Interviewer: The target is the ribonuclease P protein component from Gammaproteobacteria: MTEFDFSRQRRLLNAGDYRRVFDQADFKVSDQHLLILARPSLQGHSRLGLVIAKKGIKLAVHRNRVKRVIRDSFRTLCTQDNEFSPPLDLVILSRKGLGELDNAALHRLITKQWARLRKKTTQSS

The starting antibody Fv is: VH: QVQLVQSGAEVKKPGASVKVSCKASGYTKDKNLTNWMRQAPGQGLEWMGWIFPGKGITKYADKFQGRVTFTLDTSISTAYMELSRLRSDDTAVYYCARLDGDTRALDYWGQGTLVTVSS VL: DVVMTQSPLSLPVTLGQPASISCRSSQSLVTGDGNTYLHWYLQKPGQSPQLLIYKVSNRFSGVPDRFSGSGSGTDFTLKISRVEAEDVGVYYCMQSRYSPLTFGQGTKLEIK

Structure prediction before any mutation:
């Protein structure tokens, strides 16, 4: 119950949520395999949306694996009192080669991006 | 490498609709926004909105809200702009362009589609 | 809406001479992470616009180094060190920090 509610609260749920981030992103982290766009959240806590393109990762099982690894990393970040300050609405967009990373490499990549994003939000204040 | 090719010129009567296509070729990143602009004869550029291919999310400029619809056929890498209830002041060249997710620049433009609205 | 104001609107230039175009935004174009989303375009006669400079000062691929951009916050400048015949057209600044995306009015560069 609490874990399920936490997971739903931590997702961008509708087109409007994504549109706000696309339209008015305040922070950006770019890597060869993914792009993170972020803006301050109105919800008082961070939320994640994913755009994992079919063109770059053709098999659904591979897309679902990538989504799962990223979501688990985000959930772990938020439950370890490492929440972004201010809280952020984030969209992660896949880029070439993301689906070819194994789980360990993907986890290292996304963890590095969390650190980069945190540094940018700290410097803005 | 990246090329945007638009459909040909159109002549329309007031009250009609027009649908302009924009086909992307070469390597394109799926997460880029397709933007639409127009330019009336002898005038500057006016932004109409964008469509994002990943989830079909659209944003329309307030001026066009309710008259314009953006759609996308990802199987053929083609975006469409449909403008309804045309007026003579809708006469313009209509452009599609790619907004790059990293730079947020309109880095590649279609060749433009002249739409003439006359009675 | 962010208003983009260009100056001058008409710019006659002698071949080989420098040219300078100013663009001012009604609000800062700087994001929280320090990016400045101000871009310059050239529309040559009968053609669609083409990207020259992105994010204030970065030349797009294939753009000659005689084009340079500078500025901060709300005030931006495009410079051409030596104008050539192929530089004729209308120059636009554009901001993509805020929705709606907005363009300057254009600066028509002509060879006199």
């Amino acid at each position: 119950m609490t874990e399920f509610d936490f997971s739903r609260q931590r997702r961008l749920l509708n087109a409007g949520d994504y549109r706000r981030v696309f339209d008015q992103a305040d922070f950006k982290v770019s890597d060869q395999h993914l792009l993170i766009l972020a803006r301050p959240s109105l919800q008082g806590h961070s939320r994640l949306g994913l755009v994992i393109a079919k063109k770059g990762i053709k098999l659904a099982v591979h897309r679902n694996r990538v989504k799962r690894v990223i979501r688990d990393s985000f959930r772990t970040l938020c439950t370890q009192d490492n929440e972004f300050s201010p809280p952020l609405d984030l969209v992660i967009l896949s880029r070439k080669g993301l689906g070819e990373l194994d789980n360990a490499a993907l986890h290292r990549l996304i963890t590095k991006q969390w650190a980069r994003l945190r540094k940018k939000t700290t410097q803005s204040s | 490498q990246v090329q945007l090719v638009q459909s040909g010129a159109e002549v329309k009567k007031p009250g009609a609709s027009v649908k302009v296509s924009c086909k992307a070729s070469g390597y394109t990143k799926d997460k880029n926004l397709t933007n639409w602009m127009r330019q009336a004869p002898g005038q500057g550029l006016e932004w109409m909105g964008w469509i994002f291919p990943g989830k079909g999310i659209t944003k329309y400029a307030d001026k066009f809200q309710g008259r314009v619809t953006f759609t996308l056929d990802t199987s053929i890498s083609t975006a469409y702009m449909e403008l309804s209830r045309l007026r003579s002041d809708d006469t313009a060249v209509y452009y599609c362009a790619r907004l790059d997710g990293d730079t947020r620049a309109l880095d590649y433009w279609g060749q433009g589609t002249l739409v003439t609205v006359s009675s | 809406d962010v208003v983009m104001t260009q100056s001058p609107l008409s710019l006659p230039v002698t071949l080989g001479q420098p040219a300078s175009i100013s663009c001012r935004s009604s609000q800062s174009l700087v994001t929280g992470d320090g990016n400045t989303y101000l871009h310059w375009y050239l529309q040559k006669p009968g053609q669609s616009p083409q990207l020259l400079i992105y994010k204030v000062s970065n030349r797009f691929s294939g753009v000659p180094d005689r084009f340079s951009g500078s500025g901060s916050g709300t005030d931006f400048t495009l410079k051409i060190s030596r104008v050539e015949a192929e530089d004729v057209g209308v120059y636009y600044c554009m901001q993509s920090r805020y929705s709606p995306l907005t363009f300057g009015q254009g600066t028509k560069l002509e060879i006199k």

All structures and effects on binding here are a prediction model's presumably reasonable guesses rather than measurements.

Numbering sequentially along each chain, the first variant is VH K29D in CDR-H1, where the lysine has no steady contact with the target. What happens?

Designer: Predicted affinity rises sharply, making this the best design so far. The aspartate only grazes target R95 and K96. Elsewhere, VH K31 gains contact with target L35, and VH D102 loses a salt bridge to target R95. The likely benefit is electrostatic, since a negative charge replaces a positive one beside a basic loop.

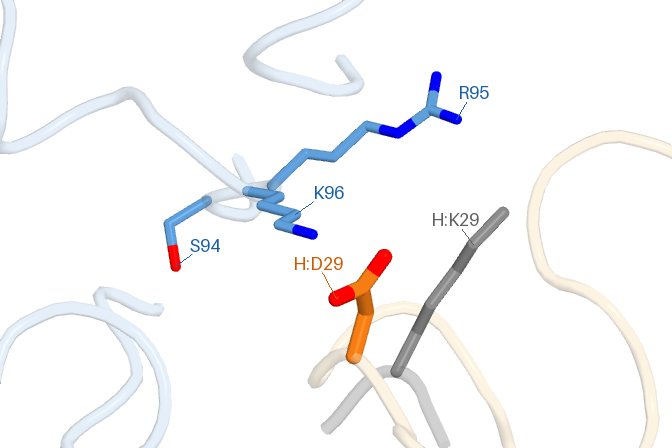
VH K29D beside target S94, R95 and K96, with the old side chain gray, the new one orange and target residues blue. Only one of the repeated predictions is pictured each time, with dashes for its possible hydrogen bonds; the text follows the consensus of the predictions, so the two can differ.

Interviewer: In CDR-H3, VH D102 forms a salt bridge and a backbone hydrogen bond with target K28, and hydrogen-bonds to target S30. What does D102N do?

Designer: It comes out behind in the prediction, so aspartate stays. Asparagine still hydrogen-bonds to target K28, but the salt bridge and the S30 bond disappear. The two side chains are similar in shape, which suggests that the charge matters.

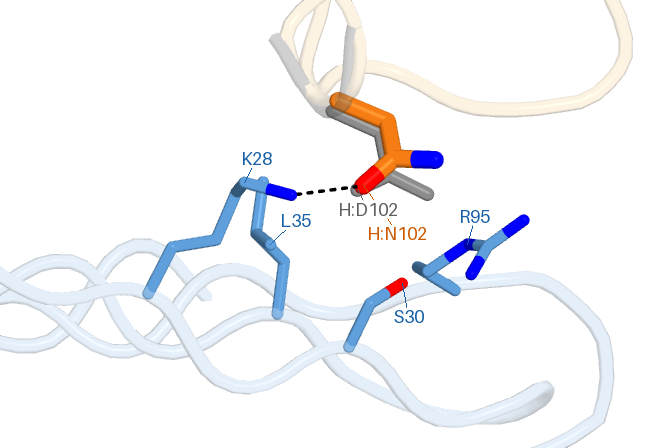
VH D102N with target K28, S30, L35 and R95.

Interviewer: VH K31, in CDR-H1, lies against target L35, L93 and R95, its charge close to the arginine's. How does K31V fare?

Designer: The modelled interface improves greatly, and the substitution is carried forward. Valine touches target L35 and R95, while VH D102 settles against target K28 and regains its salt bridge to R95. A compact nonpolar side chain probably suits the leucines on these strands while removing repulsion from the arginine.

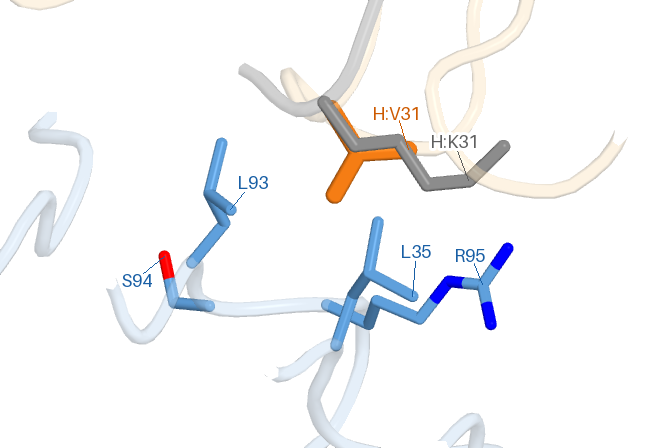
VH K31V with target L35, L93, S94 and R95.

Interviewer: VL G32, in CDR-L1, hydrogen-bonds to target D26 through its backbone. What about G32L?

Designer: Predicted affinity hardly moves, so glycine remains. Leucine keeps the bond between the two backbones and rests against target D26 and F27, but the added contact brings no evident benefit.

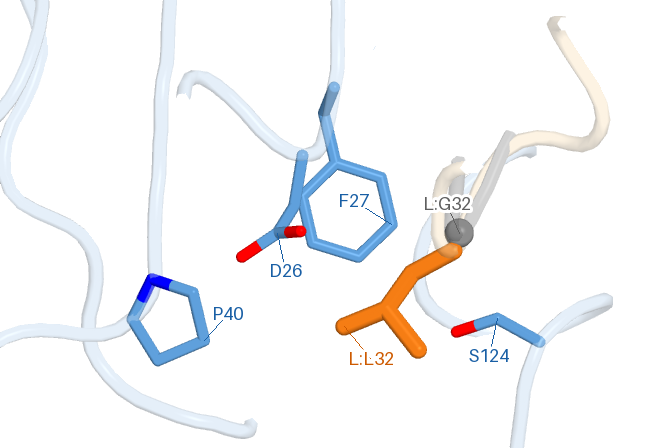
VL G32L with target D26, F27, P40 and S124.

Interviewer: VH G54, in CDR-H2, just brushes target V51. What follows from G54P?

Designer: It is predicted to stabilize the complex, and joins VH D29 and V31 in the best design so far. Proline sits against target V51. VH D30 gains a hydrogen bond to the backbone of target G56, while VH V31 loses contact with target R95. The ring plausibly covers the nonpolar valine and may also stiffen the binder's loop.

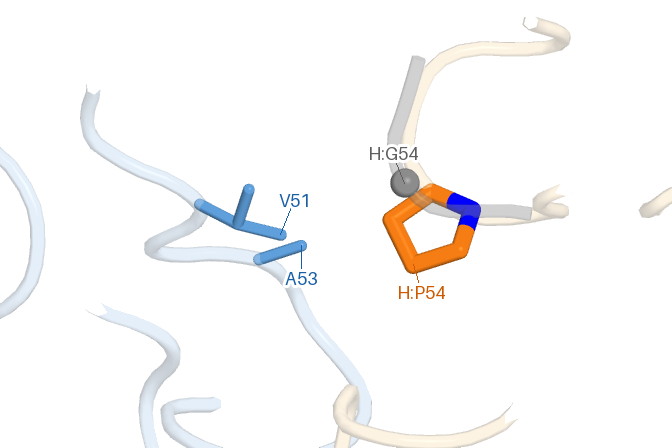
VH G54P with target V51 and A53.

Interviewer: Further along that loop, the backbone of VH T58 hydrogen-bonds to target R19. How does T58V compare?

Designer: The two come out level in the prediction, and threonine stays. Valine makes the same backbone bond, which presumably depends little on the side chain.

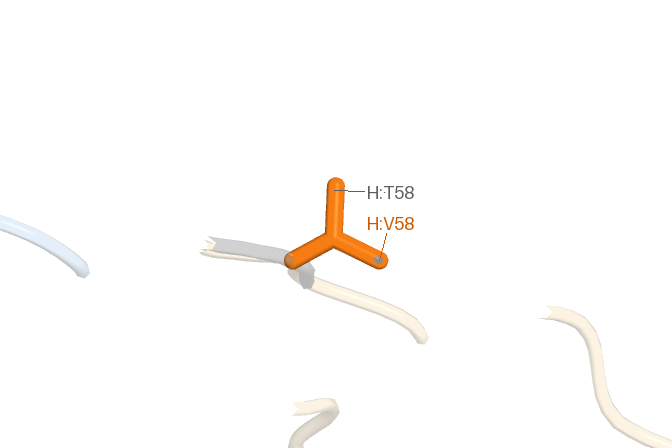
VH T58V, with no target residue near enough to be drawn.

Interviewer: VH K55 leans on target Y18 and V51. What is the effect of K55L?

Designer: The modelled interface is about as good as before, so lysine is retained. Leucine touches target Y18 but no longer V51. Lysine may serve here mainly through its hydrocarbon stem, for which leucine can stand in.

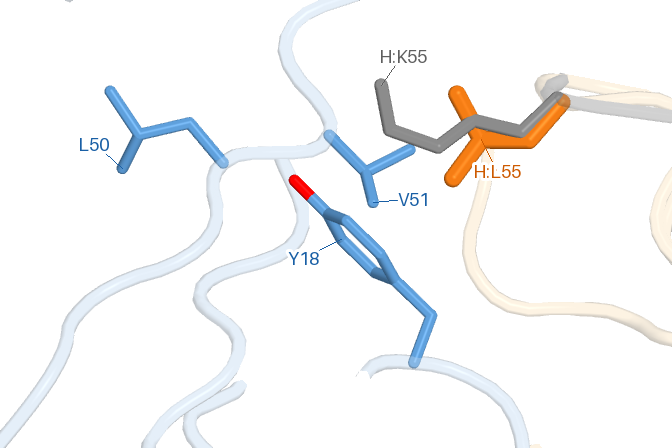
VH K55L with target Y18, L50 and V51.

Interviewer: In the best design so far, VH D29 now lies against target R95 and forms a salt bridge with it. What does D29S do?

Designer: Predicted affinity falls, and aspartate keeps its place. Serine makes only glancing contact with target A53, G56, S94 and K96, and neighboring VH D30 loses its hold on target A53, K55 and G56. With both lysine and serine trailing aspartate, the negative charge itself seems useful.

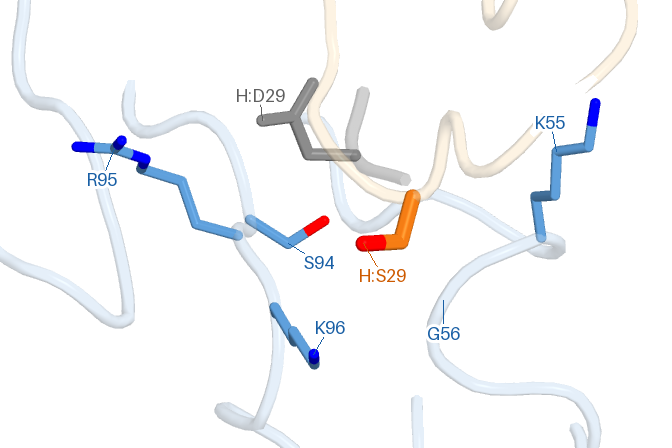
VH D29S with target K55, G56, S94, R95 and K96.

Interviewer: VH F52, in CDR-H2, meets a hydrophobic patch formed by target F22, V51 and L93. What happens with F52Y?

Designer: The prediction shows little difference, so phenylalanine stays. Tyrosine keeps target F22 and V51 but loses L93. VH D30 gains contact with target V51 while letting go of target K55 and G56. The patch apparently tolerates the added hydroxyl.

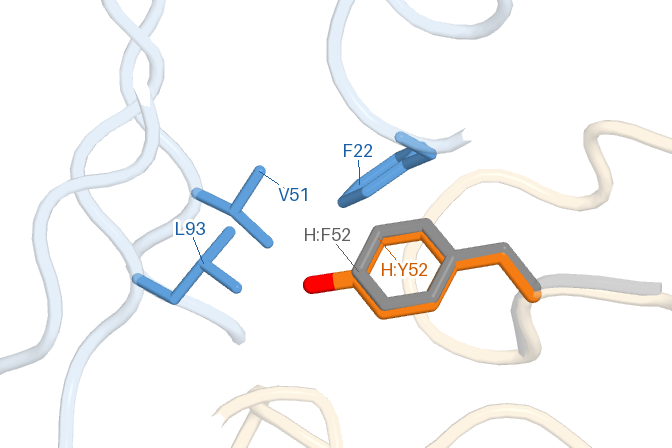
VH F52Y with target F22, V51 and L93.

Interviewer: And VH F52M, replacing the same phenylalanine on that patch?

Designer: That variant is predicted to destabilize the complex and is set aside. Methionine also keeps target F22 and V51 and loses L93. In CDR-H1, VH D29 shifts toward target K96, and VH D30 trades its contacts with target A53 and K55 for R95 and K96. Since tyrosine loses L93 without penalty, the missing aromatic ring is the likelier cause.

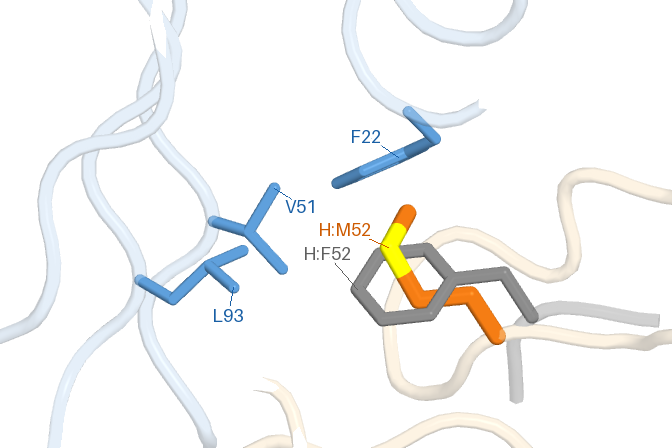
VH F52M with target F22, V51 and L93.

Interviewer: VH D102 now has salt bridges to target K28 and R95, hydrogen-bonds to S30 and touches L35. How does D102K fare?

Designer: The modelled interface deteriorates severely, so aspartate remains. Lysine keeps the backbone bond to target K28, but forfeits the salt bridges and the S30 bond and brings its charge up against target R95. Hydrogen bonds from VH D30 to target G56 and from VH R104 to target A25 also vanish. Together with the asparagine variant, this suggests that removing the charge costs attraction and reversing it adds repulsion.

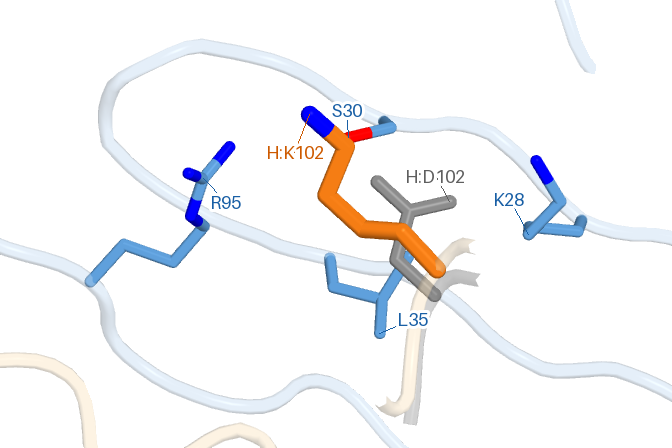
VH D102K with target K28, S30, L35 and R95.

Interviewer: VH V31 currently rests on target L35 and L93. What about V31F?

Designer: It comes out behind in the prediction, and valine is kept. Phenylalanine reaches target F22 and L37 as well as L35 and L93. However, VH D30 leaves target A53, K55 and G56 and forms a salt bridge with target R95. The bulky ring may displace the loop, costing more than the extra hydrophobic contact returns.

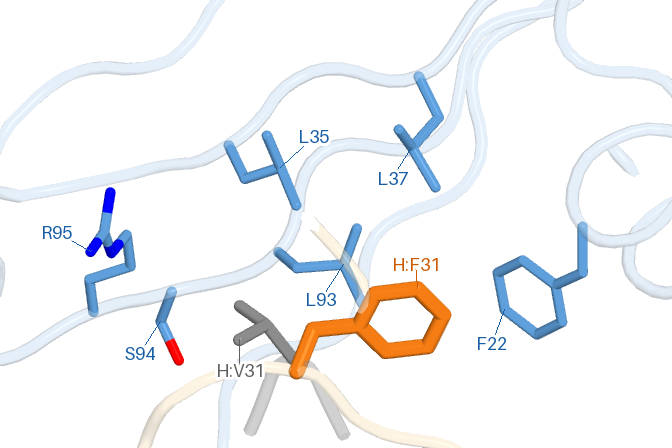
VH V31F with target F22, L35, L37, L93, S94 and R95.

Interviewer: VL S99, in CDR-L3, touches target D23. What does S99K change?

Designer: Predicted affinity holds steady, and serine stays. Lysine touches target D23 too, but forms no salt bridge with it, which may be why the opposite charges bring no gain. Meanwhile, VL D33 loses its salt bridge to target K120, and VH D30 its contacts with target K55 and G56.

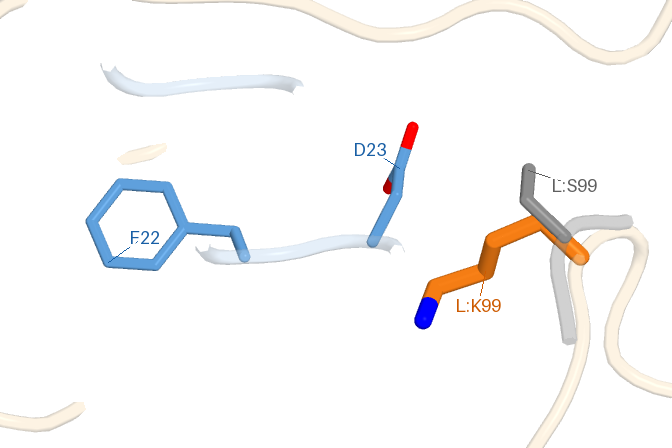
VL S99K with target F22 and D23.

Interviewer: VH L33, in CDR-H1, only skims target F22. How does L33Q compare?

Designer: It is neither ahead nor behind in the prediction, so leucine remains. Glutamine has equally faint contact with target F22, and VH K59 sits less closely against target D23. The position probably contributes little directly.

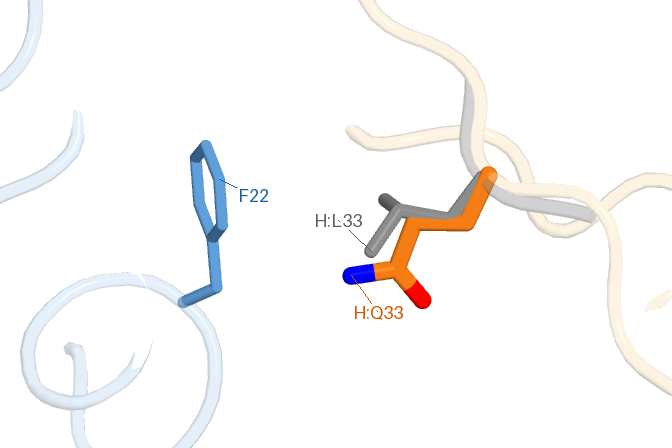
VH L33Q with target F22.

Interviewer: Which design is best overall?

Designer: The one combining VH K29D, K31V and G54P. It comes out far ahead of the start in the prediction, with a confidently modelled interface: VH: QVQLVQSGAEVKKPGASVKVSCKASGYTDDVNLTNWMRQAPGQGLEWMGWIFPPKGITKYADKFQGRVTFTLDTSISTAYMELSRLRSDDTAVYYCARLDGDTRALDYWGQGTLVTVSS VL: DVVMTQSPLSLPVTLGQPASISCRSSQSLVTGDGNTYLHWYLQKPGQSPQLLIYKVSNRFSGVPDRFSGSGSGTDFTLKISRVEAEDVGVYYCMQSRYSPLTFGQGTKLEIK

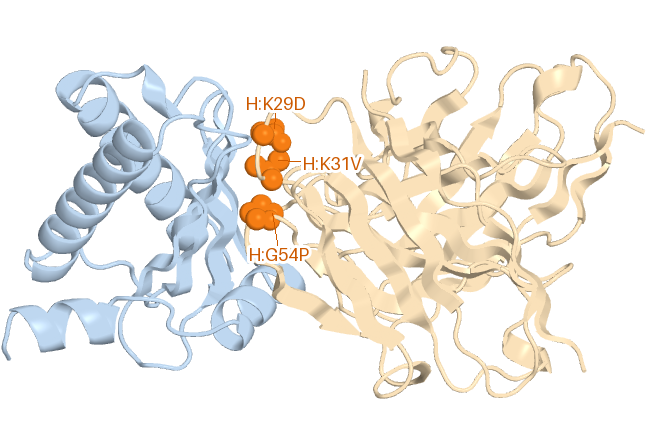
The whole final complex, with the target pale blue, the binder pale orange and the side chains that differ from the start as orange spheres.

Interviewer: What does this target want from a binder?

Designer: The predictions favor negative charge facing its basic residues, with aspartate at VH 29 beside target R95, and at VH 102 bridging target K28 and R95. On the hydrophobic surface formed by target F22, L35, V51 and L93, they favor nonpolar side chains of fitting shape: a compact valine at VH 31, an aromatic ring at VH 52 and proline at VH 54.

In the model, VH W50, I57 and K59 also engage the target helix bearing R19 and D23, while VL D33 and R97 form salt bridges with target K120 and D26, respectively. No variant tests those positions.

The predictions disfavor lysine at VH 29, 31 or 102, neutral replacements for the aspartates at VH 29 and 102, a bulky ring at VH 31 and methionine at VH 52. Extra contact alone does not ensure higher predicted affinity, which here seems to follow matching charge and fit.